# Substitutions in a nanobody against a heavy metal-binding protein

The target was a heavy metal-binding protein from Pseudomonadota.

Target sequence: MTHAELSIQGMTCQHCVAAVEKALRKIPEVQSVIVQLDTQSATVEGTSLNPETLIQAIEEEGYTAQAR

Starting nanobody, numbered sequentially along the chain: QVQLQESGGGLVQAGGSLRLSCAASGNIVRDYVMGWYRQAPGKEREFVAGIYEDTIRYADSVKGRFTISRDNAKNTVYLQMNSLKPEDTAVYYCAAKDTYTDELYWGQGTQVTVSS

This is the structural model for those sequences.
């Protein structure tokens, strides 16, 4: 999987967005991250992405997430 | 400005071992997400291994055979490749990623060829 879309619950401000972006960027196989507050979503590019790894990283920051 | 230089590639028989090195400019290996990717002829570049803080990740195809490590004092990342197979033949690239931005830096690549 080279592209993942995720729905995220619990993001309320741009500080939340930055925390989610940093958490996803820490994952070595992730190459690009865009988190959007207004759509409550993240778009992730990379190679060999595992949606469960992405979701776990978001949940460790205190949010919930699902792959679309 | 980040510059990455790979070395250690070459020709090796199946079952053999190689160790790749990636020397980085600047003091980044401790603080950036460091990784190895590879690209075989006619294929897309794929993730092989990566390291950030205490987290190490491997592609399923290399687990148990490859080991990523780093030496922060030398600002260098290594990939120990054991039990090499012909399907491991590729150009191997070092990559560095800043966790605060989308900036992703690549080395020039080093060829690894595994003969049967």

All structures and binding changes here were computed by a model, and none was measured.

## Serine in place of Arg57

Serine in place of the binder's Arg57 was predicted to diminish affinity relative to the starting design, which served as the reference. In CDR2, the arginine had formed a salt bridge with target Glu29, hydrogen-bonded to Thr53 and packed against Pro28 and Thr53. The variant could not be placed reliably, but a short, neutral serine would presumably lose both the reach and the charge pairing.

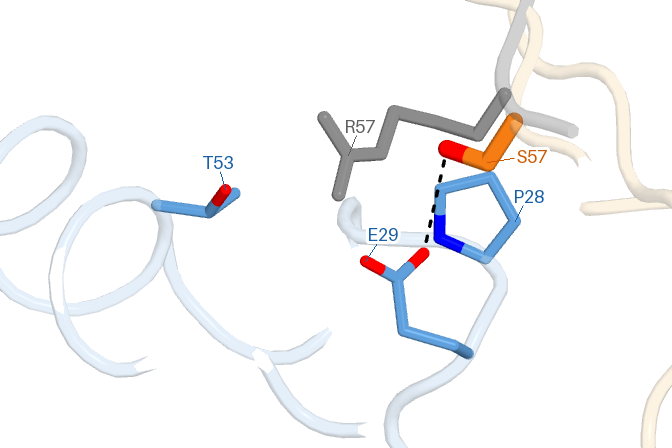
Serine (orange) in place of Arg57 (gray), with target Pro28, Glu29 and Thr53 (blue). Dashes in these pictures mark polar contacts in a single prediction; the description keeps to bonds found in a majority of the models.

## Histidine in place of Tyr52

With histidine in place of Tyr52 in CDR2, the predicted interaction was disfavoured. The tyrosine had rested against target Lys26. No dependable pose emerged, though the smaller, more polar ring may have covered the lysine's hydrocarbon stem less well.

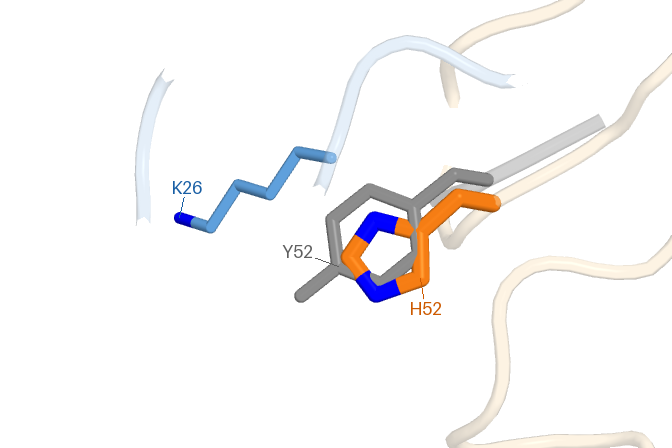
Histidine in place of Tyr52, with target Lys26.

## Glutamine in place of Thr99

Glutamine in place of Thr99 in CDR3 rendered the binder less potent in the model. Threonine had also packed against target Lys26. The new contacts were uncertain, but a long, flexible amide perhaps fitted worse than a compact, branched side chain.

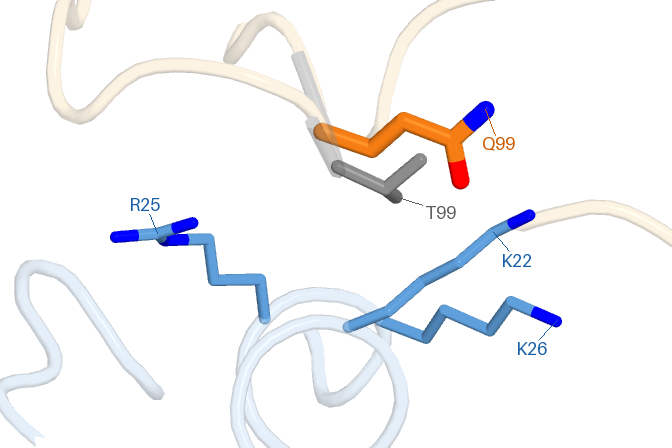
Glutamine in place of Thr99, with target Lys22, Arg25 and Lys26.

## Glu50, Gln52, Arg97 and Asp100

Once glutamate, glutamine, arginine and aspartate stood in place of Gly50, Tyr52, Lys97 and Tyr100, respectively, the predicted interaction was severely undermined. In CDR3, Lys97 had hydrogen-bonded to the target backbone at Arg25, Ile27 and Val30. Tyr100 had packed against and hydrogen-bonded to target Lys22, and made a backbone hydrogen bond with Arg25. The variant removed two contacting rings and added bulk near target Pro28, but gave no trustworthy pose, and no single substitution could be blamed.

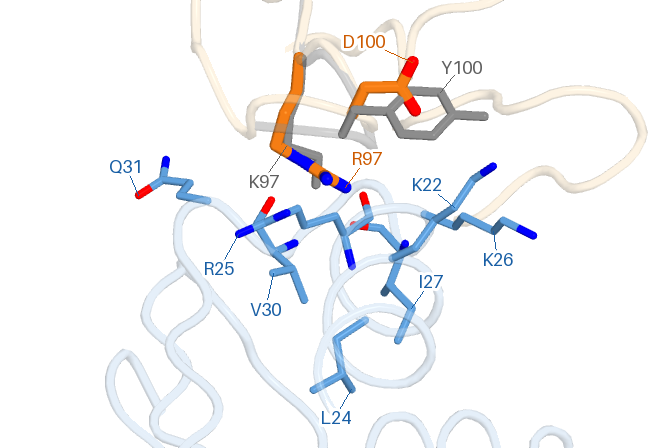
Arginine in place of Lys97 and aspartate in place of Tyr100, overlaid on the reference pose, with target Lys22, Arg25, Ile27 and Val30 among the residues drawn.

## Methionine in place of Val33

Given methionine in place of the binder's Val33, the model expected greatly diminished binding. This CDR1 valine had nestled against target Lys26 and Pro28. The variant's position was unresolved, but a longer side chain may have crowded a snug site.

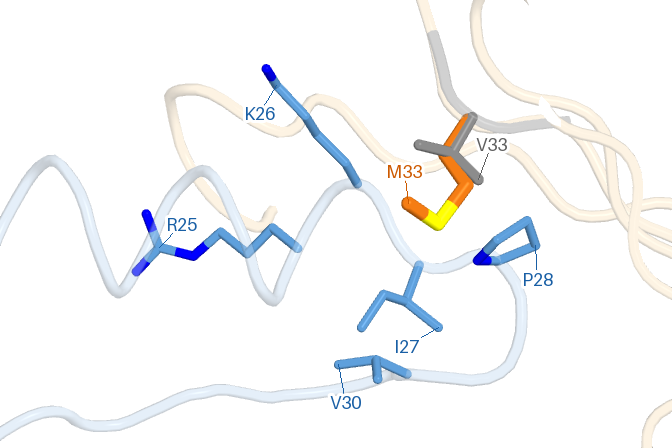
Methionine in place of binder Val33, overlaid on the reference pose, with target Lys26, Pro28 and nearby residues.

## Lysine in place of Gly50

The computed outcome of lysine in place of Gly50 was a large loss of engagement. This CDR2 glycine had only grazed target Pro28. No convincing pose was found, and glycine's value may have lain in the room it left.

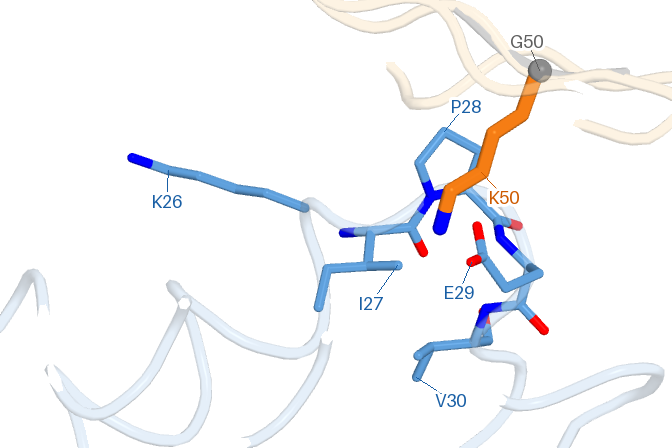
Lysine in place of Gly50, overlaid on the reference pose, with target Lys26 through Val30.

## Aspartate in place of Gly50

Aspartate in place of Gly50 seemed to diminish predicted affinity sharply, again without a reliable pose. Since opposite charges both fared badly, the likelier problem was fitting a side chain, or burying any charge, beside target Pro28.

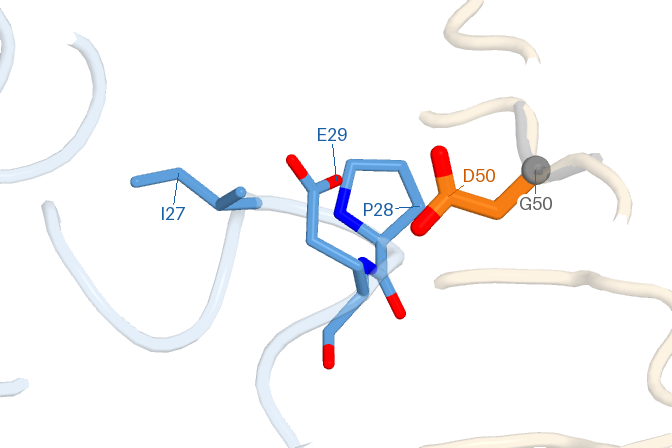
Aspartate in place of Gly50, overlaid on the reference pose, with target Ile27, Pro28 and Glu29.

## Thr50, Gly98, Gly102 and Phe104

With threonine in place of Gly50, glycines in place of Asp98 and Asp102, and phenylalanine in place of Leu104, the modelled interaction was strongly disfavoured. In CDR3, Asp102 had formed a salt bridge with target Arg25, Leu104 had packed against target Gln31, and Asp98 had made no lasting contact. The pose was uncertain. Removing the salt bridge, loosening the loop and filling position 50 could each have contributed.

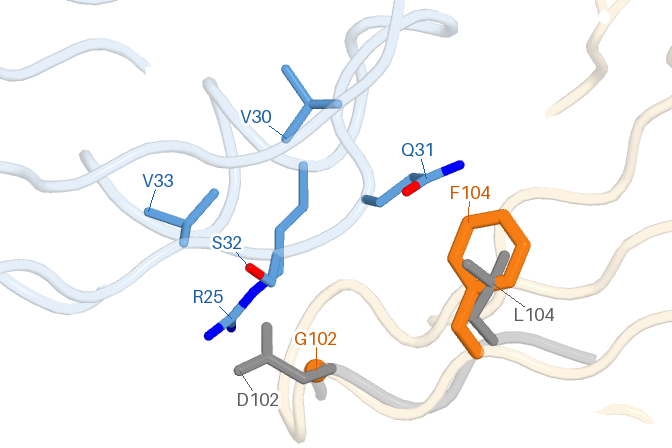
Glycine in place of Asp102 and phenylalanine in place of Leu104, with target Arg25 and Val30 through Val33.

## Valine in place of Arg57

Valine in place of Arg57 left the binder predicted to be less potent, with no well-defined pose. Like serine, valine could neither pair with target Glu29 nor plausibly reach Thr53, suggesting that a small hydrophobic group could not replace arginine's length and charge.

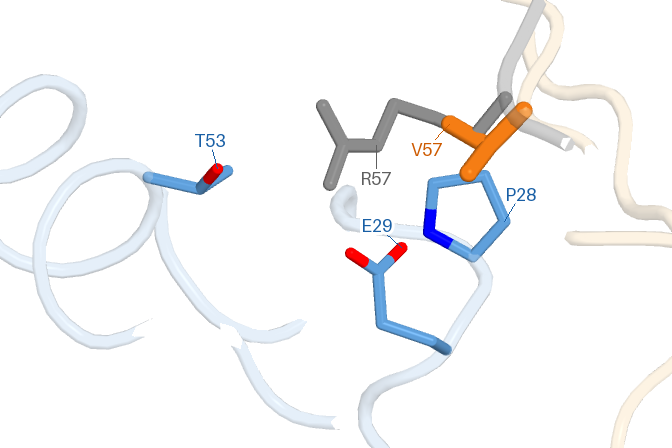
Valine in place of Arg57, with target Pro28, Glu29 and Thr53.

## Isoleucine in place of Tyr100

Once isoleucine stood in place of Tyr100, the computed interaction was weakened. Its contacts could not be established, but isoleucine lacks the flat ring and hydroxyl that probably let tyrosine both cover and hydrogen-bond to target Lys22.

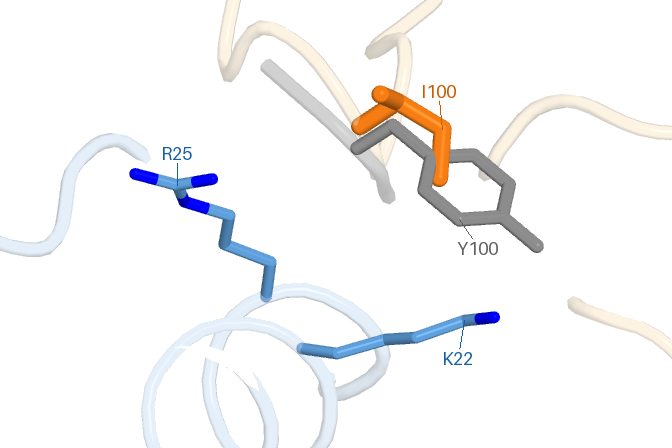
Isoleucine in place of Tyr100, with target Lys22 and Arg25.

## Arg97, Val99, Ser101 and Tyr103

Given arginine, valine, serine and tyrosine in place of Lys97, Thr99, Thr101 and Glu103, respectively, the model expected improved binding. This CDR3 variant became the reference.

Val99 packed against target Lys22, Arg25 and Lys26, whereas threonine had reached only Lys26. Exchanging a hydroxyl for a methyl plausibly suited the hydrocarbon stems of these basic helix residues. Arg97 kept the hydrogen bonds to the target backbone at Arg25 and Val30, lost the one at Ile27, and added packing against Arg25.

Position 101 still only brushed target Arg25, position 103 still had no stable contact, and the binder's Tyr100 lost its backbone hydrogen bond with Arg25. Broader packing may have outweighed the lost bonds, although no substitution was tested alone.

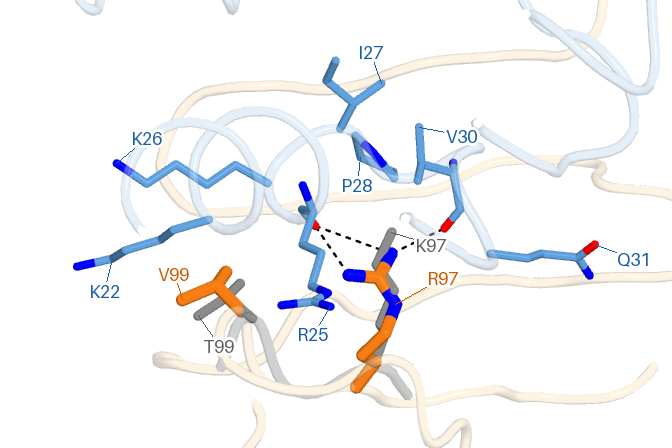
Arginine in place of Lys97 and valine in place of Thr99, with target Lys22, Arg25, Lys26, Ile27 and Val30 among the residues drawn.

## Tyrosine in place of Val33

For tyrosine in place of the binder's Val33, the predicted outcome was a large loss. In the new reference, valine had packed against target Pro28. The variant had no credible pose and, together with methionine, suggested little room for larger residues here.

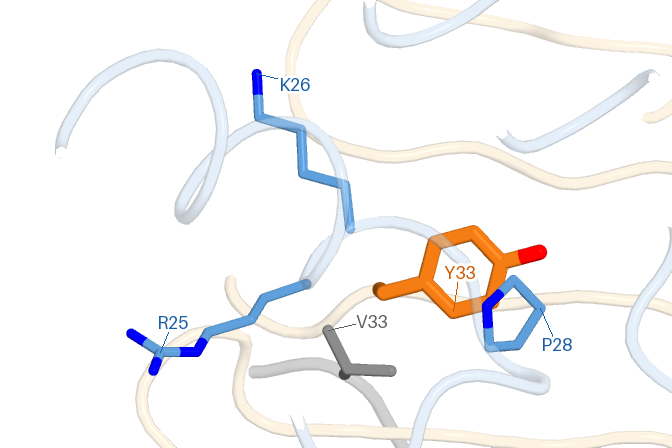
Tyrosine in place of binder Val33, with target Arg25, Lys26 and Pro28.

## Thr54, Thr99, Asp101 and Ser102

Threonines in place of Asp54 and Val99, aspartate in place of Ser101 and serine in place of Asp102 together appeared to lower computed affinity. Thr99 again packed only against target Lys26. Asp102 had paired with target Arg25, packed against Ser32 and hydrogen-bonded to the backbone of target Val33, whereas serine merely skimmed Arg25 and Gln31.

Asp101 did not take over the salt bridge, and position 54 in CDR2 remained without steady contact. The binder's Arg97 regained its bond to the target's Ile27 backbone, apparently too little to offset the losses at positions 99 and 102, whose separate costs were unknown.

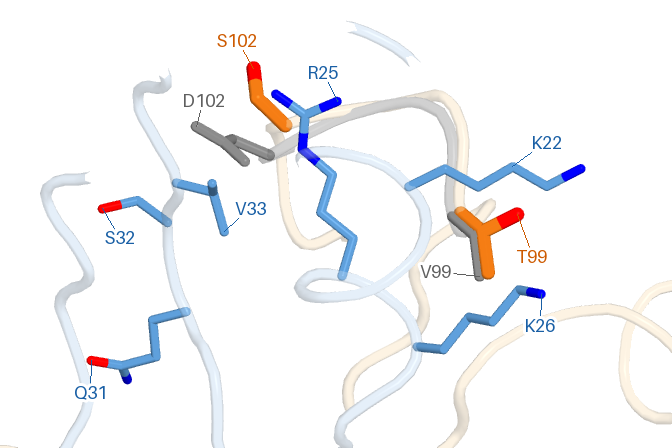
Serine in place of Asp102 and threonine in place of Val99, with target Lys22, Arg25, Lys26 and Gln31 through Val33.

## Methionine in place of Leu104

With methionine in place of Leu104, the predicted interaction was favoured, and this variant became the reference. Leucine had packed against target Gln31, while methionine made no persistent contact, so the contacts did not explain the gain.

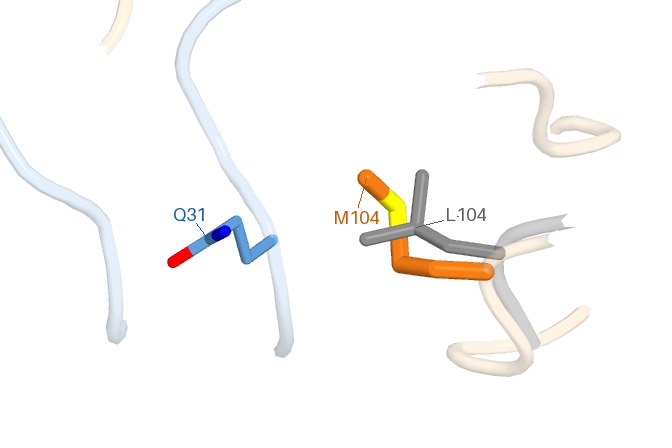
Methionine in place of Leu104, with target Gln31.

## Phe50, Val51, His97 and Leu102

Phenylalanine, valine, histidine and leucine in place of Gly50, Ile51, Arg97 and Asp102, respectively, rendered the binder far less potent in the model. Gly50 and Ile51 had lain at the edge of target Pro28. No reliable pose was obtained. Phenylalanine may have crowded that proline, histidine may have fallen short of the target backbone, and leucine could not form a salt bridge with target Arg25.

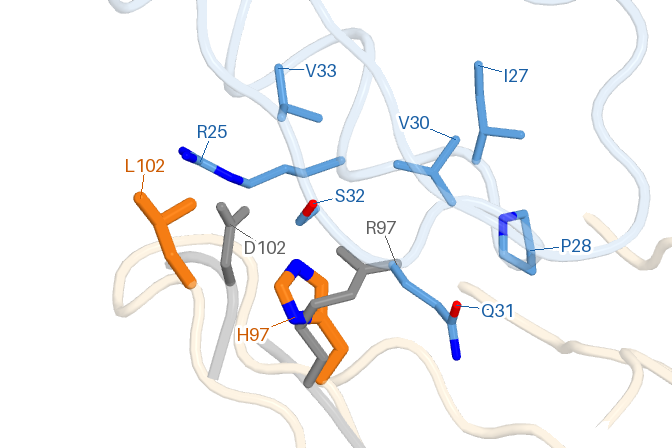
Histidine in place of Arg97 and leucine in place of Asp102, overlaid on the reference pose, with target Arg25, Val30, Ser32 and Val33 among the residues drawn.

## Serine in place of Asp98

Once serine stood in place of Asp98, the predicted interaction was strengthened, and the substitution was kept. Neither residue contacted the target steadily, so any benefit was presumably indirect, perhaps through the shape of CDR3.

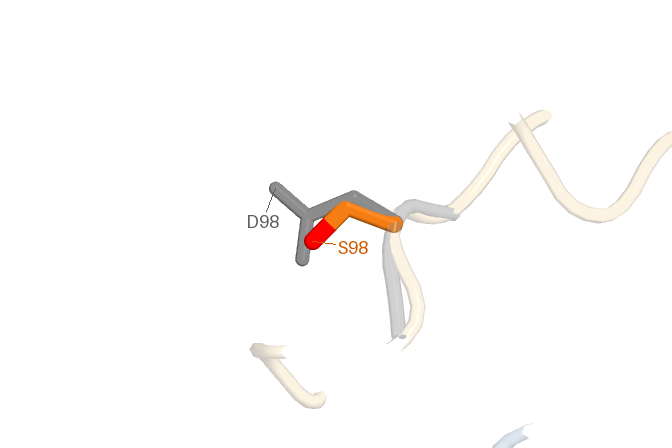
Serine in place of Asp98, with no target residue near enough to be drawn.

## The resulting design and what the predictions favoured

The best design overall: QVQLQESGGGLVQAGGSLRLSCAASGNIVRDYVMGWYRQAPGKEREFVAGIYEDTIRYADSVKGRFTISRDNAKNTVYLQMNSLKPEDTAVYYCAARSVYSDYMYWGQGTQVTVSS

It carried Arg97, Ser98, Val99, Ser101, Tyr103 and Met104, all in CDR3. It was predicted to bind far better than the starting design, with moderate confidence in the modelled interface.

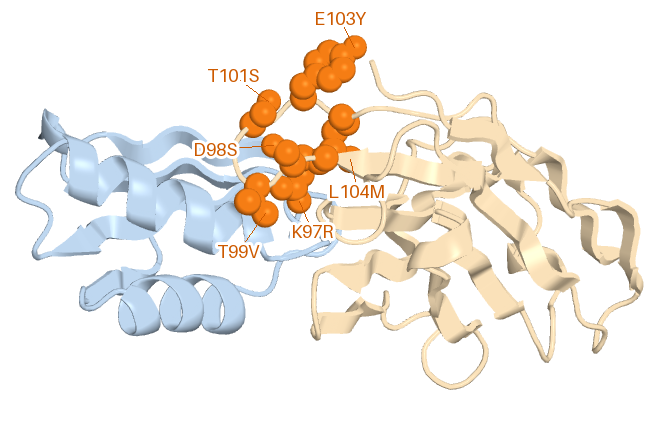
The final complex, with the target pale blue, the binder pale orange and the side chains that differ from the start as orange spheres.

Against the target's helix, the predictions favoured a compact hydrophobic residue at binder position 99 and tyrosines at 52 and 100, packing against target Lys26 and Lys22, respectively. They also favoured a long, basic hydrogen-bond donor at 97 for the target backbone at Arg25, Ile27 and Val30, and aspartate at 102 to pair with Arg25, although changes at 97 and 102 were only tested in combinations.

Around the target's Pro28 loop, they favoured arginine at binder position 57, reaching Glu29 and Thr53, with a small valine at 33 and glycine at 50. The binder's framework residues Phe47, against target Pro28 and Glu29, and Tyr37, against target Gln31, also contributed contacts but were never varied. The changes to avoid, by these predictions, were added bulk at 33 or 50, short neutral residues at 57, glutamine at 99 and loss of either contacting CDR tyrosine.